Side-chain swaps in a minibinder against a Helicobacter YCII-related protein

Target, a YCII-related domain-containing protein from Helicobacter (possibly one domain of it): MANLFIIEVNYTASLEVIDSIVGEHRAYLAKGYEQGFLLASGPRNPKTGGIIIGRFPSLESVQEFTKNDPYNLKNAATYNIIEFSPVLHNEAINGFCGK

Starting minibinder, 88 residues: MRYLSAEEAKRLFERLSKIVFRAMLEIEDEEVYADVFVLENMIIGGLYSSLSEEELNEKAEEIFERIERLKEKHPEYRGLFERLEALA

Folding the sequences together gives this model.
Amino acid sequence: MANLFIIEVNYTASLEVIDSIVGEHRAYLAKGYEQGFLLASGPRNPKTGGIIIGRFPSLESVQEFTKNDPYNLKNAATYNIIEFSPVLHNEAINGFCGK
Amino acid sequence: MRYLSAEEAKRLFERLSKIVFRAMLEIEDEEVYADVFVLENMIIGGLYSSLSEEELNEKAEEIFERIERLKEKHPEYRGLFERLEALA
């Protein structure tokens, strides 16, 4: 069972600035869904940031992934990375958790 | 590496990403895969961010510096990194 990562995205800029970058951020994340390492992502409630959930080959890889996020490249967010073992999970994601 | 227009840099990143992503499908060594994964994320970060021409050139320099380090670190994959260097 492979470990998963939760990336907490914490906005450090106004929502106006975040809105100006969100298209680029989503395009960047779209490649992660296409390449198969992202599971789900979206804004938090309250809208102080977002959450990204995925599998990554190493801690360095998830750190570099966040470093190259358009929000980070434009100094609009900081990140907290949480790794966990999905010992219980819905069968719909068996393939995601097994590889 | 010569200075690139923004258009040239974006085309370079597209060509790099095509080769790198294709290679990732066949890499079985976990350490090599993780290193190449990092390289791919640097490239697509450059593709999908509204970076200035100067910033795109800085990103390109970072990418090729990493390619050189990976070539030395993983001599069994030298051919891949030499293909990427050839695009410079």
């Amino acid at each position: 069972m492979a470990n998963l990562f939760i990336i907490e995205v914490n906005y450090t800029a106004s929502l106006e600035v975040i809105d100006s970058i969100v298209g680029e951020h989503r395009a960047y994340l779209a490649k992660g869904y296409e390449q198969g390492f992202l599971l789900a992502s979206g804004p938090r409630n309250p809208k102080t940031g977002g959450i990204i959930i995925g599998r990554f080959p190493s801690l360095e890889s998830v750190q570099e992934f966040t470093k190259n996020d358009p929000y980070n490249l434009k100094n609009a967010a900081t990140y907290n990375i949480i790794e966990f073992s999905p010992v219980l999970h819905n069968e719909a994601i068996n393939g995601f958790c097994g590889k | 590496m010569r200075y690139l227009s923004a258009e040239e840099a974006k085309r370079l990143f597209e060509r790099l990403s095509k080769i790198v992503f294709r290679a990732m499908l066949e890499i079985e060594d976990e350490e090599v895969y993780a290193d190449v994964f990092v390289l791919e994320n640097m490239i697509i970060g450059g593709l999908y961010s509204s970076l200035s021409e100067e910033e795109l050139n800085e990103k390109a320099e970072e990418i090729f510096e990493r390619i050189e380090r990976l070539k030395e670190k993983h001599p069994e994959y030298r051919g891949l990194f030499e293909r990427l260097e050839a695009l410079a």

The site on the target was largely helical. It offered aromatic and aliphatic surface (Tyr28, Phe37, Phe56, Pro57, Phe65, Pro70, Leu73) among polar and charged side chains (Glu24, Lys31, Gln35, Ser61, Glu64, Asn68, Lys74). The starting binder laid its second helix across this surface, with further contacts from its first and third helices and a loop.

All structures were computed, and every effect on binding was estimated from the modelled interface rather than measured. Each variant was made from, and compared with, the best design up to that point, called the parent. Residues belong to the binder unless assigned to the target.

1. Ser50Thr changed a loop residue that hydrogen-bonded to target Glu24 through both backbone and side chain. The swap was predicted to destabilize the complex, and the starting design remained the parent. The variant could not be placed reliably on the target. Threonine keeps the hydroxyl but adds a methyl branch, which may have disturbed the loop geometry needed for those bonds.

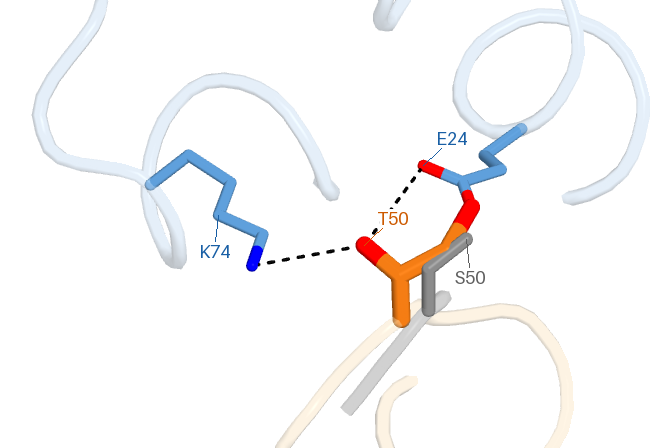
Ser50Thr beside target Glu24 and Lys74, with the old side chain in gray, the new one in orange and target residues in blue. Here and below, any dashes link polar atoms that lie close in one sampled model; the text counts only contacts that most of the models share.

2. Phe21Asp and Val38Asp were made together. Phe21, in the first helix, lay against target Gln35, while Val38, in the second, rested on target Ser61 and Glu64. This pair was expected to enhance affinity, and the variant became the parent. Asp21 formed a salt bridge with target Lys31 and a hydrogen bond to target Gln35. Asp38 kept the valine's contacts and added a hydrogen bond to target Ser61. Elsewhere, Asn41 loosened from target Phe65, and target Glu60 lost both a salt bridge with Arg66 and a like-charge neighbor in Asp35. Both swaps gave polar target groups a polar partner, a plausible source of the gain, although their shares could not be separated.

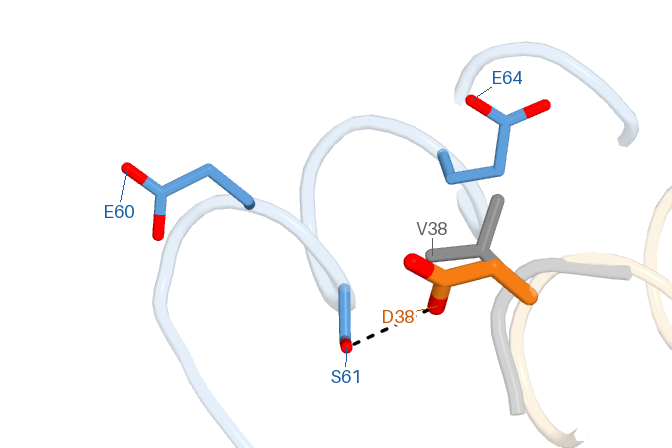
Val38Asp with target Glu60, Ser61 and Glu64.

3. Phe37Leu altered a second-helix ring that nestled against target Phe37, Phe56, Pro57 and Ser61. Predicted affinity fell sharply, and the swap was discarded. No dependable binding arrangement emerged. Leucine is hydrophobic too, but it probably lacked the size and flat face needed to cover a patch of aromatic and proline rings.

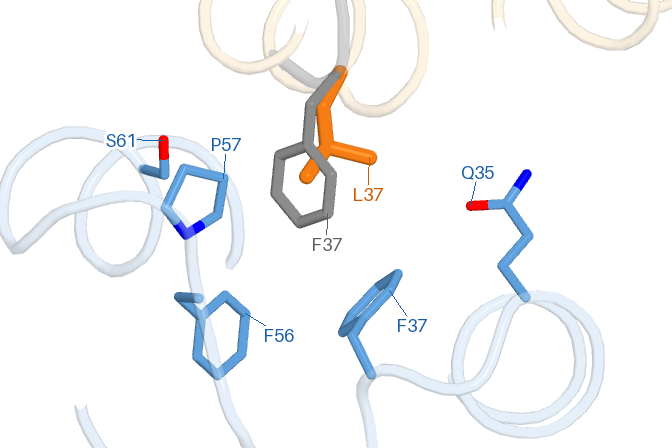
Phe37Leu laid onto the parent's pose, with target Gln35, Phe37, Phe56, Pro57 and Ser61.

4. Asn41Ser was paired with Lys59Arg. Asn41, in the second helix, only grazed target Tyr28, Phe37, Phe65 and Asn68, and Lys59, in the third, hydrogen-bonded to target Asn68. Together the swaps were predicted to destabilize the complex severely, so the parent stood. The binder's position became uncertain, and this variant alone could not show which swap was responsible.

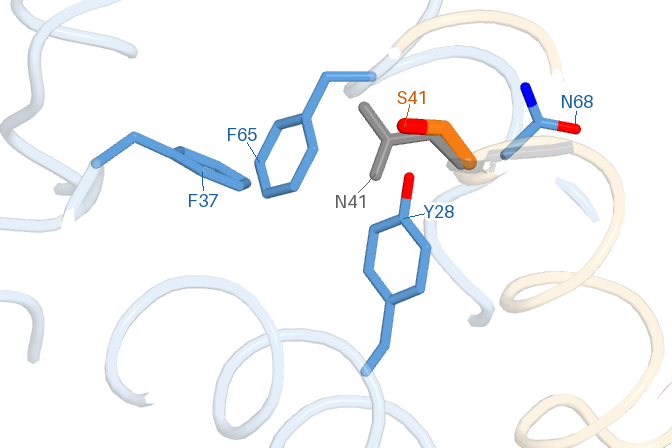
Asn41Ser superimposed on the parent's pose, near target Tyr28, Phe37, Phe65 and Asn68.

5. Asn41Ser was next made alone, shortening the side chain that brushed target Tyr28, Phe37, Phe65 and Asn68. It was expected to reduce affinity greatly and was not kept. Again the model found no secure placement, so serine sufficed to upset this parent. The asparagine's faint contacts did not explain so large an effect.

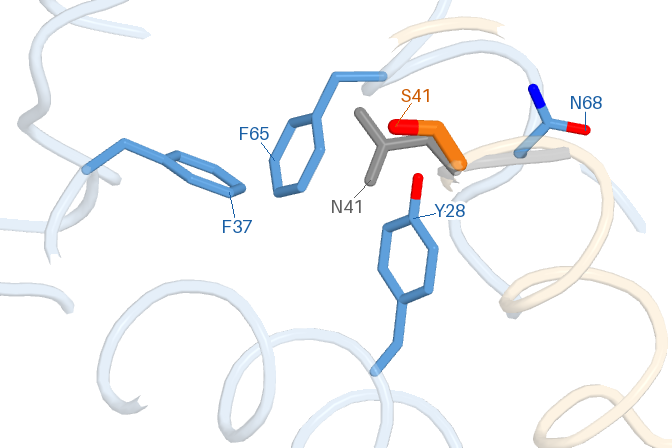
Asn41Ser in the parent's pose, with target Tyr28, Phe37, Phe65 and Asn68.

6. Ala34Gly and Gly45Asn both fell in the second helix, where Ala34 sat against target Pro57 and Gly45 lay just within reach of target Tyr28, Asn68 and Leu73. A large destabilization of the complex was predicted, and both were dropped. The variant had no well-defined position on the target. Glycine at 34 removes a packing methyl and tends to weaken helices, while asparagine at 45 may have crowded a close approach. Either could have been the cause.

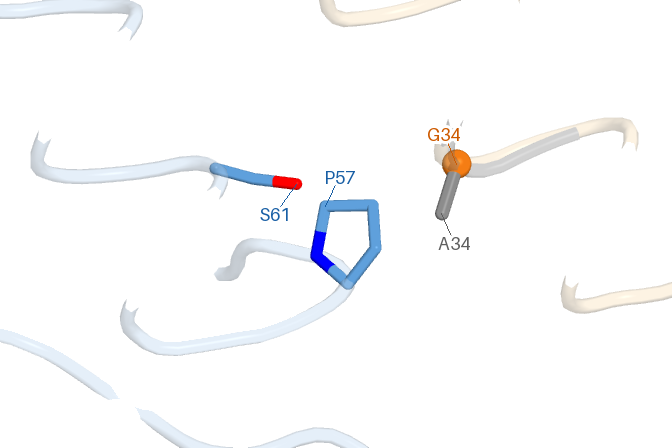
Ala34Gly overlaid on the parent's pose, beside target Pro57 and Ser61.

7. Glu14Lys reversed a first-helix charge that had no lasting contact with the target, and was combined with Asn41Ser at the lightly touching position near target Tyr28 and Phe65. Expected affinity was much reduced, leaving the parent in place. The docking was unreliable, as with Ser41 alone, so little could be learned about Lys14 except that it offered no rescue.

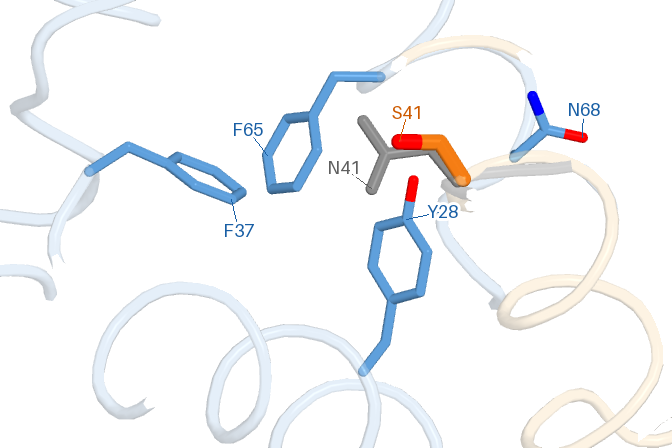
Asn41Ser mapped onto the parent's pose, among target Tyr28, Phe37, Phe65 and Asn68.

8. Glu40Gln and Asn41Ser changed neighbors in the second helix. Glu40 hydrogen-bonded to target Gln35, and Asn41 skimmed the adjacent aromatic surface. The double swap was predicted to destabilize the complex markedly and was set aside. No trustworthy interface was obtained. Because Ser41 alone had done the same, the effect of removing the charge at 40 remained hidden.

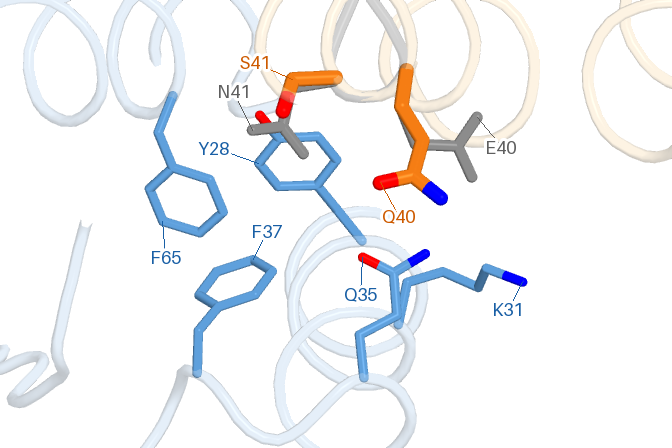
Asn41Ser and Glu40Gln laid onto the parent's pose, with target Tyr28, Lys31, Gln35, Phe37 and Phe65.

9. Lys59Arg, by itself, replaced the lysine that hydrogen-bonded to target Asn68. Affinity was expected to stay about the same, and the parent was retained. Arginine preserved the hydrogen bond and also leaned on target Leu73, without evident benefit. The position appeared to tolerate another long hydrogen-bond donor, which pointed to Ser41 as the main difficulty in variant 4.

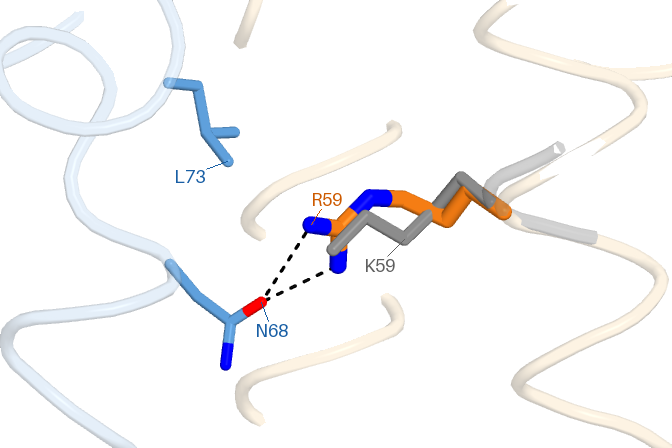
Lys59Arg with target Asn68 and Leu73.

10. Glu40Gln alone exchanged the carboxylate bonded to target Gln35 for an amide of similar size. The prediction was a strongly destabilized complex, and the swap was not adopted. The binder could no longer be positioned with confidence. Glutamine can also form hydrogen bonds, so this parent may have depended on the negative charge near target Lys31, though the contacts did not establish that.

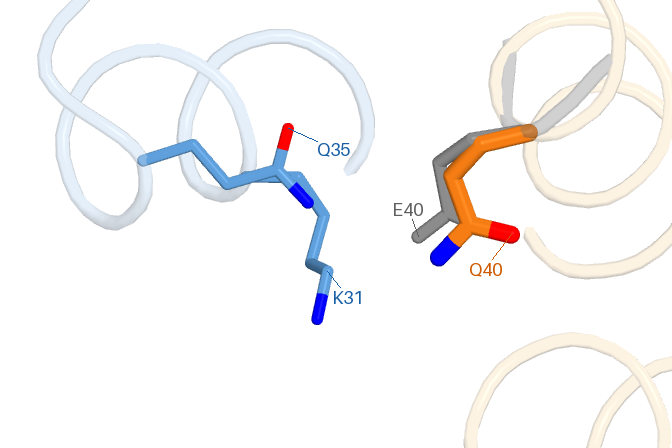
Glu40Gln superimposed on the parent's pose, near target Lys31 and Gln35.

11. Asn41Ser was combined with Glu68Arg. Asn41 made only glancing contacts around target Tyr28 and Phe65, and Glu68, in the third helix, made no consistent ones. The pair was expected to reduce affinity substantially, and the parent was unchanged. The binding mode was unresolved; like the charge reversal at 14, this one away from the interface did not offset Ser41.

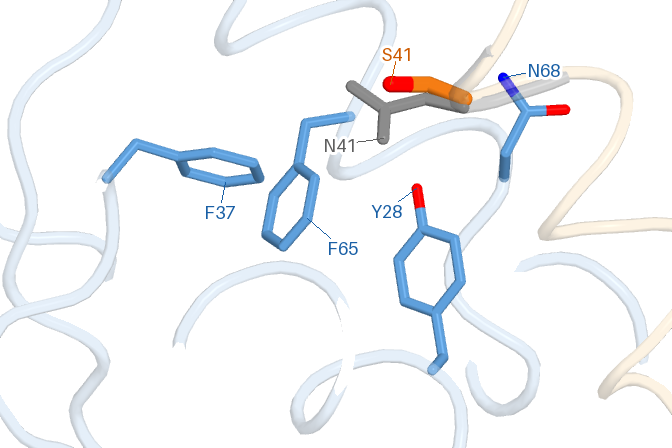
Asn41Ser overlaid on the parent's pose, with target Tyr28, Phe37, Phe65 and Asn68.

12. Glu40Gln and Lys59Arg altered the hydrogen-bond partners of target Gln35 and Asn68, respectively. The complex was predicted to be far less stable, so neither swap was retained. No convincing placement was found. Since arginine alone had been neutral and glutamine alone disruptive, Gln40 was the likelier cause.

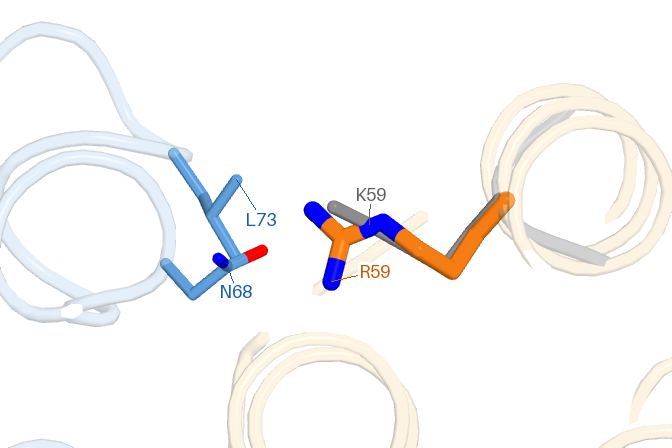
Lys59Arg in the parent's pose, beside target Asn68 and Leu73.

13. Phe37Val put a small branched side chain in place of the ring that contacted target Phe37, Phe56, Pro57 and Ser61. A steep loss of affinity was expected, and the parent kept its phenylalanine. As with leucine, the model settled on no reliable arrangement. The two results suggested that this patch needed bulk or aromatic shape as well as hydrophobicity.

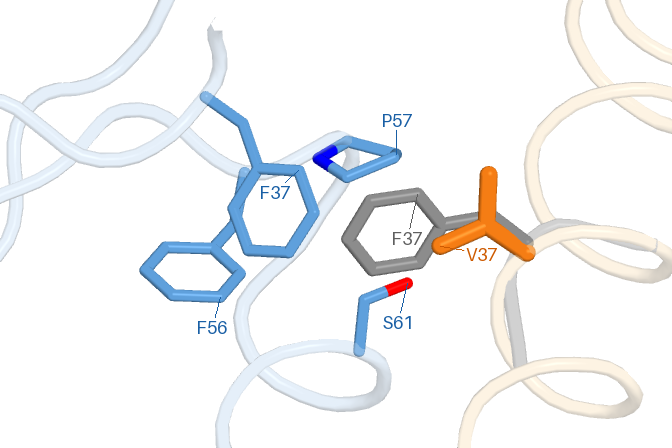
Phe37Val laid onto the parent's pose, against target Phe37, Phe56, Pro57 and Ser61.

14. Asn41Ser was joined by Ile44Thr, about one helical turn away. Asn41 lightly touched target Tyr28, Phe37, Phe65 and Asn68, while Ile44 pressed on target Tyr28 and Lys31. The combination was predicted to stabilize the complex and became the new parent, carrying Asp21 and Asp38 with it. Ser41 now packed against target Glu64, and Thr44 kept both of the isoleucine's partners. Target Lys31 gained a hydrogen bond from Ser17 and a salt bridge with Glu40, which gave up its bond to target Gln35. Shrinking both side chains may have let the helix settle in a way that shrinking 41 alone could not. Thr44 was not tested separately, but it evidently made Ser41 acceptable.

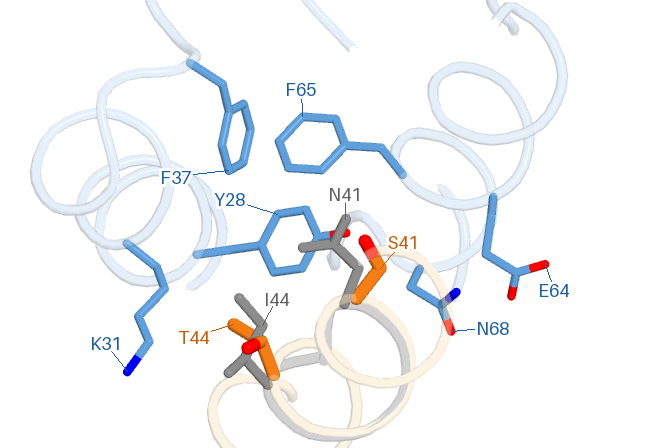
Asn41Ser and Ile44Thr with target Tyr28, Lys31, Phe37, Glu64, Phe65 and Asn68.

15. Asp38Asn and Leu51Tyr were introduced together. Asp38 hydrogen-bonded to target Ser61 and packed against that residue and target Glu64; Leu51, in the loop, had marginal contact with target Leu73. These swaps were expected to reduce affinity considerably and were discarded. Both new residues kept the old contacts, but Ser49 lost its packing on target Pro70 and Ser50 its hydrogen bond to target Lys74. The bulky tyrosine may have displaced the loop, although a cost from neutralizing Asp38 could not be excluded.

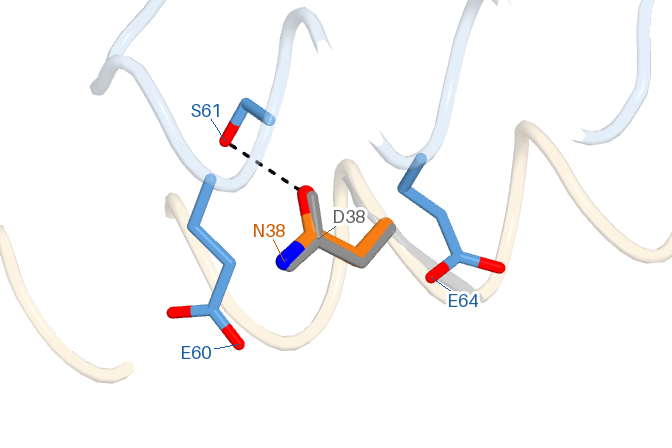
Asp38Asn with target Glu60, Ser61 and Glu64.

16. Glu40Gln was made in the current parent, where Glu40 formed a salt bridge with target Lys31. This time the swap was expected to enhance affinity, and the variant took over as parent. Gln40 lay against target Lys31 and hydrogen-bonded to target Gln35, while Asp21 traded its own bond to that glutamine for packing on the lysine. With Asp21 and Ser17 already engaging target Lys31, a second carboxylate was perhaps dispensable. The same swap had been disruptive in variant 10, so its value depended on the arrival of Ser41 and Thr44.

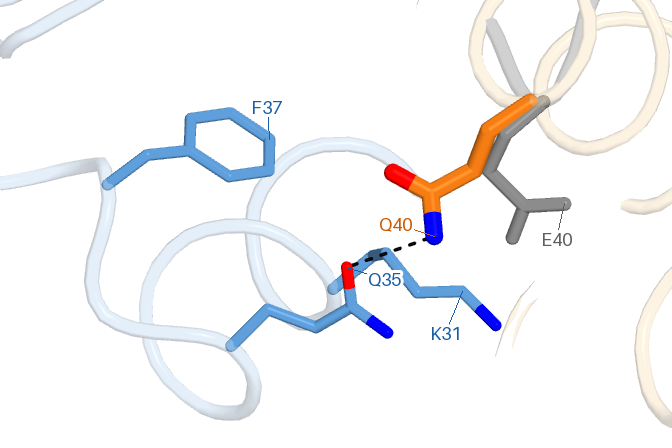
Glu40Gln with target Lys31, Gln35 and Phe37.

17. Asp38Glu added one methylene to the side chain that sat on target Ser61 and Glu64 and hydrogen-bonded to the serine. It was predicted to destabilize the complex greatly, and Asp38 was kept. Glu38 made no persistent contact with the target, and packing was also lost between Ala34 and target Pro57 and between Asp21 and target Lys31. As the charge was unchanged, the extra length was the probable fault.

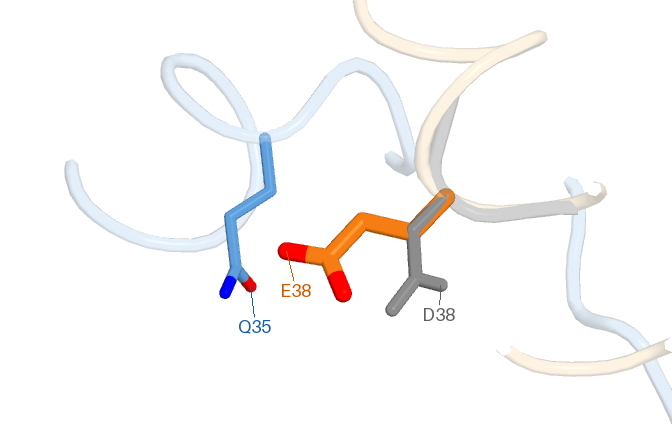
Asp38Glu with target Gln35, the parent binder being laid onto the variant's pose.

18. Asp38Met and Lys59Arg replaced the residues hydrogen-bonded to target Ser61 and Asn68, respectively. Predicted affinity dropped heavily, and the parent stood. The variant lacked a credible docked position. Arg59 had been harmless in an earlier parent, so suspicion fell on methionine, which is long like glutamate and cannot reproduce the aspartate's strong hydrogen bond.

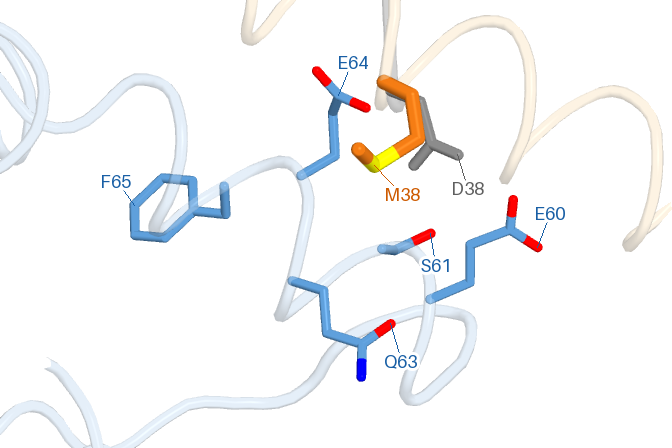
Asp38Met superimposed on the parent's pose, near target Glu60, Ser61, Gln63, Glu64 and Phe65.

19. Met42Asn was paired with Lys59Tyr. Met42, in the second helix, lay across target Glu64 and Asn68, and Lys59 hydrogen-bonded to the same asparagine. The predicted stability of the complex was essentially unchanged, so the parent was retained. Both new side chains hydrogen-bonded to target Asn68, Tyr59 reached target Leu73, and Gln40 packed on target Gln35. Against this, Ser41 lost its packing on target Glu64, and Glu62 came close to that like charge. The gains and losses may simply have cancelled.

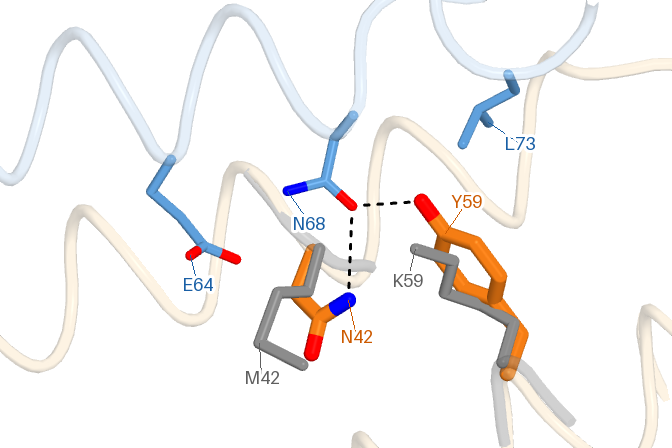
Lys59Tyr and Met42Asn with target Glu64, Asn68 and Leu73.

The best design overall was variant 16, which carried Phe21Asp, Val38Asp, Glu40Gln, Asn41Ser and Ile44Thr. Its interface was modelled with confidence, and it was expected to have much higher affinity than the starting design.

Its sequence was: MRYLSAEEAKRLFERLSKIVDRAMLEIEDEEVYADVFDLQSMITGGLYSSLSEEELNEKAEEIFERIERLKEKHPEYRGLFERLEALA

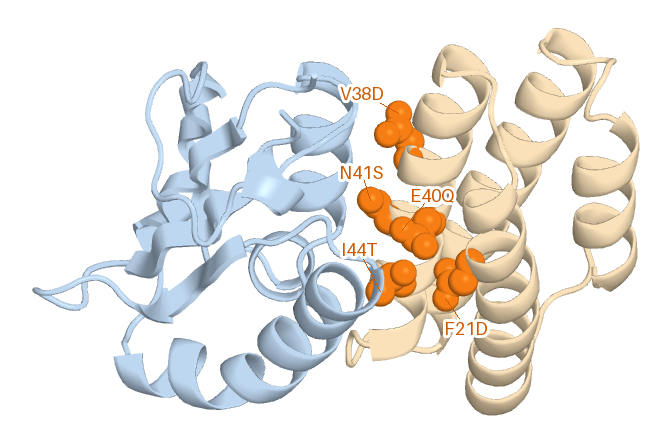
The whole final complex, with the target in pale blue, the binder in pale orange and the side chains that differ from the start as orange spheres.

For this target, the predictions favored an interface carried by the second helix. Position 37 called for a large aromatic side chain against target Phe37, Phe56 and Pro57, with Tyr33 and Ala34 alongside on the proline. Position 38 was best served by a short hydrogen-bonding residue, aspartate, facing target Ser61. Around target Lys31 and Gln35, the preferred arrangement was polar, with Ser17, an acidic Asp21 and a neutral Gln40. Small hydroxyl side chains suited 41 and 44 as a pair, and Gln40 helped only once they were present. In the loop, Ser50 bonded to target Glu24 and Lys74, flanked by Ser49 on target Pro70 and Leu51 on target Leu73. Position 59 was more permissive, as lysine, arginine and tyrosine all hydrogen-bonded to target Asn68.

The predictions argued against smaller aliphatic residues at 37, long side chains at 38, threonine at 50, and either Ser41 or Gln40 in a binder that retained Ile44. They also disfavored Gly34 with Asn45 and Asn38 with Tyr51, though only as pairs, without showing which member was at fault.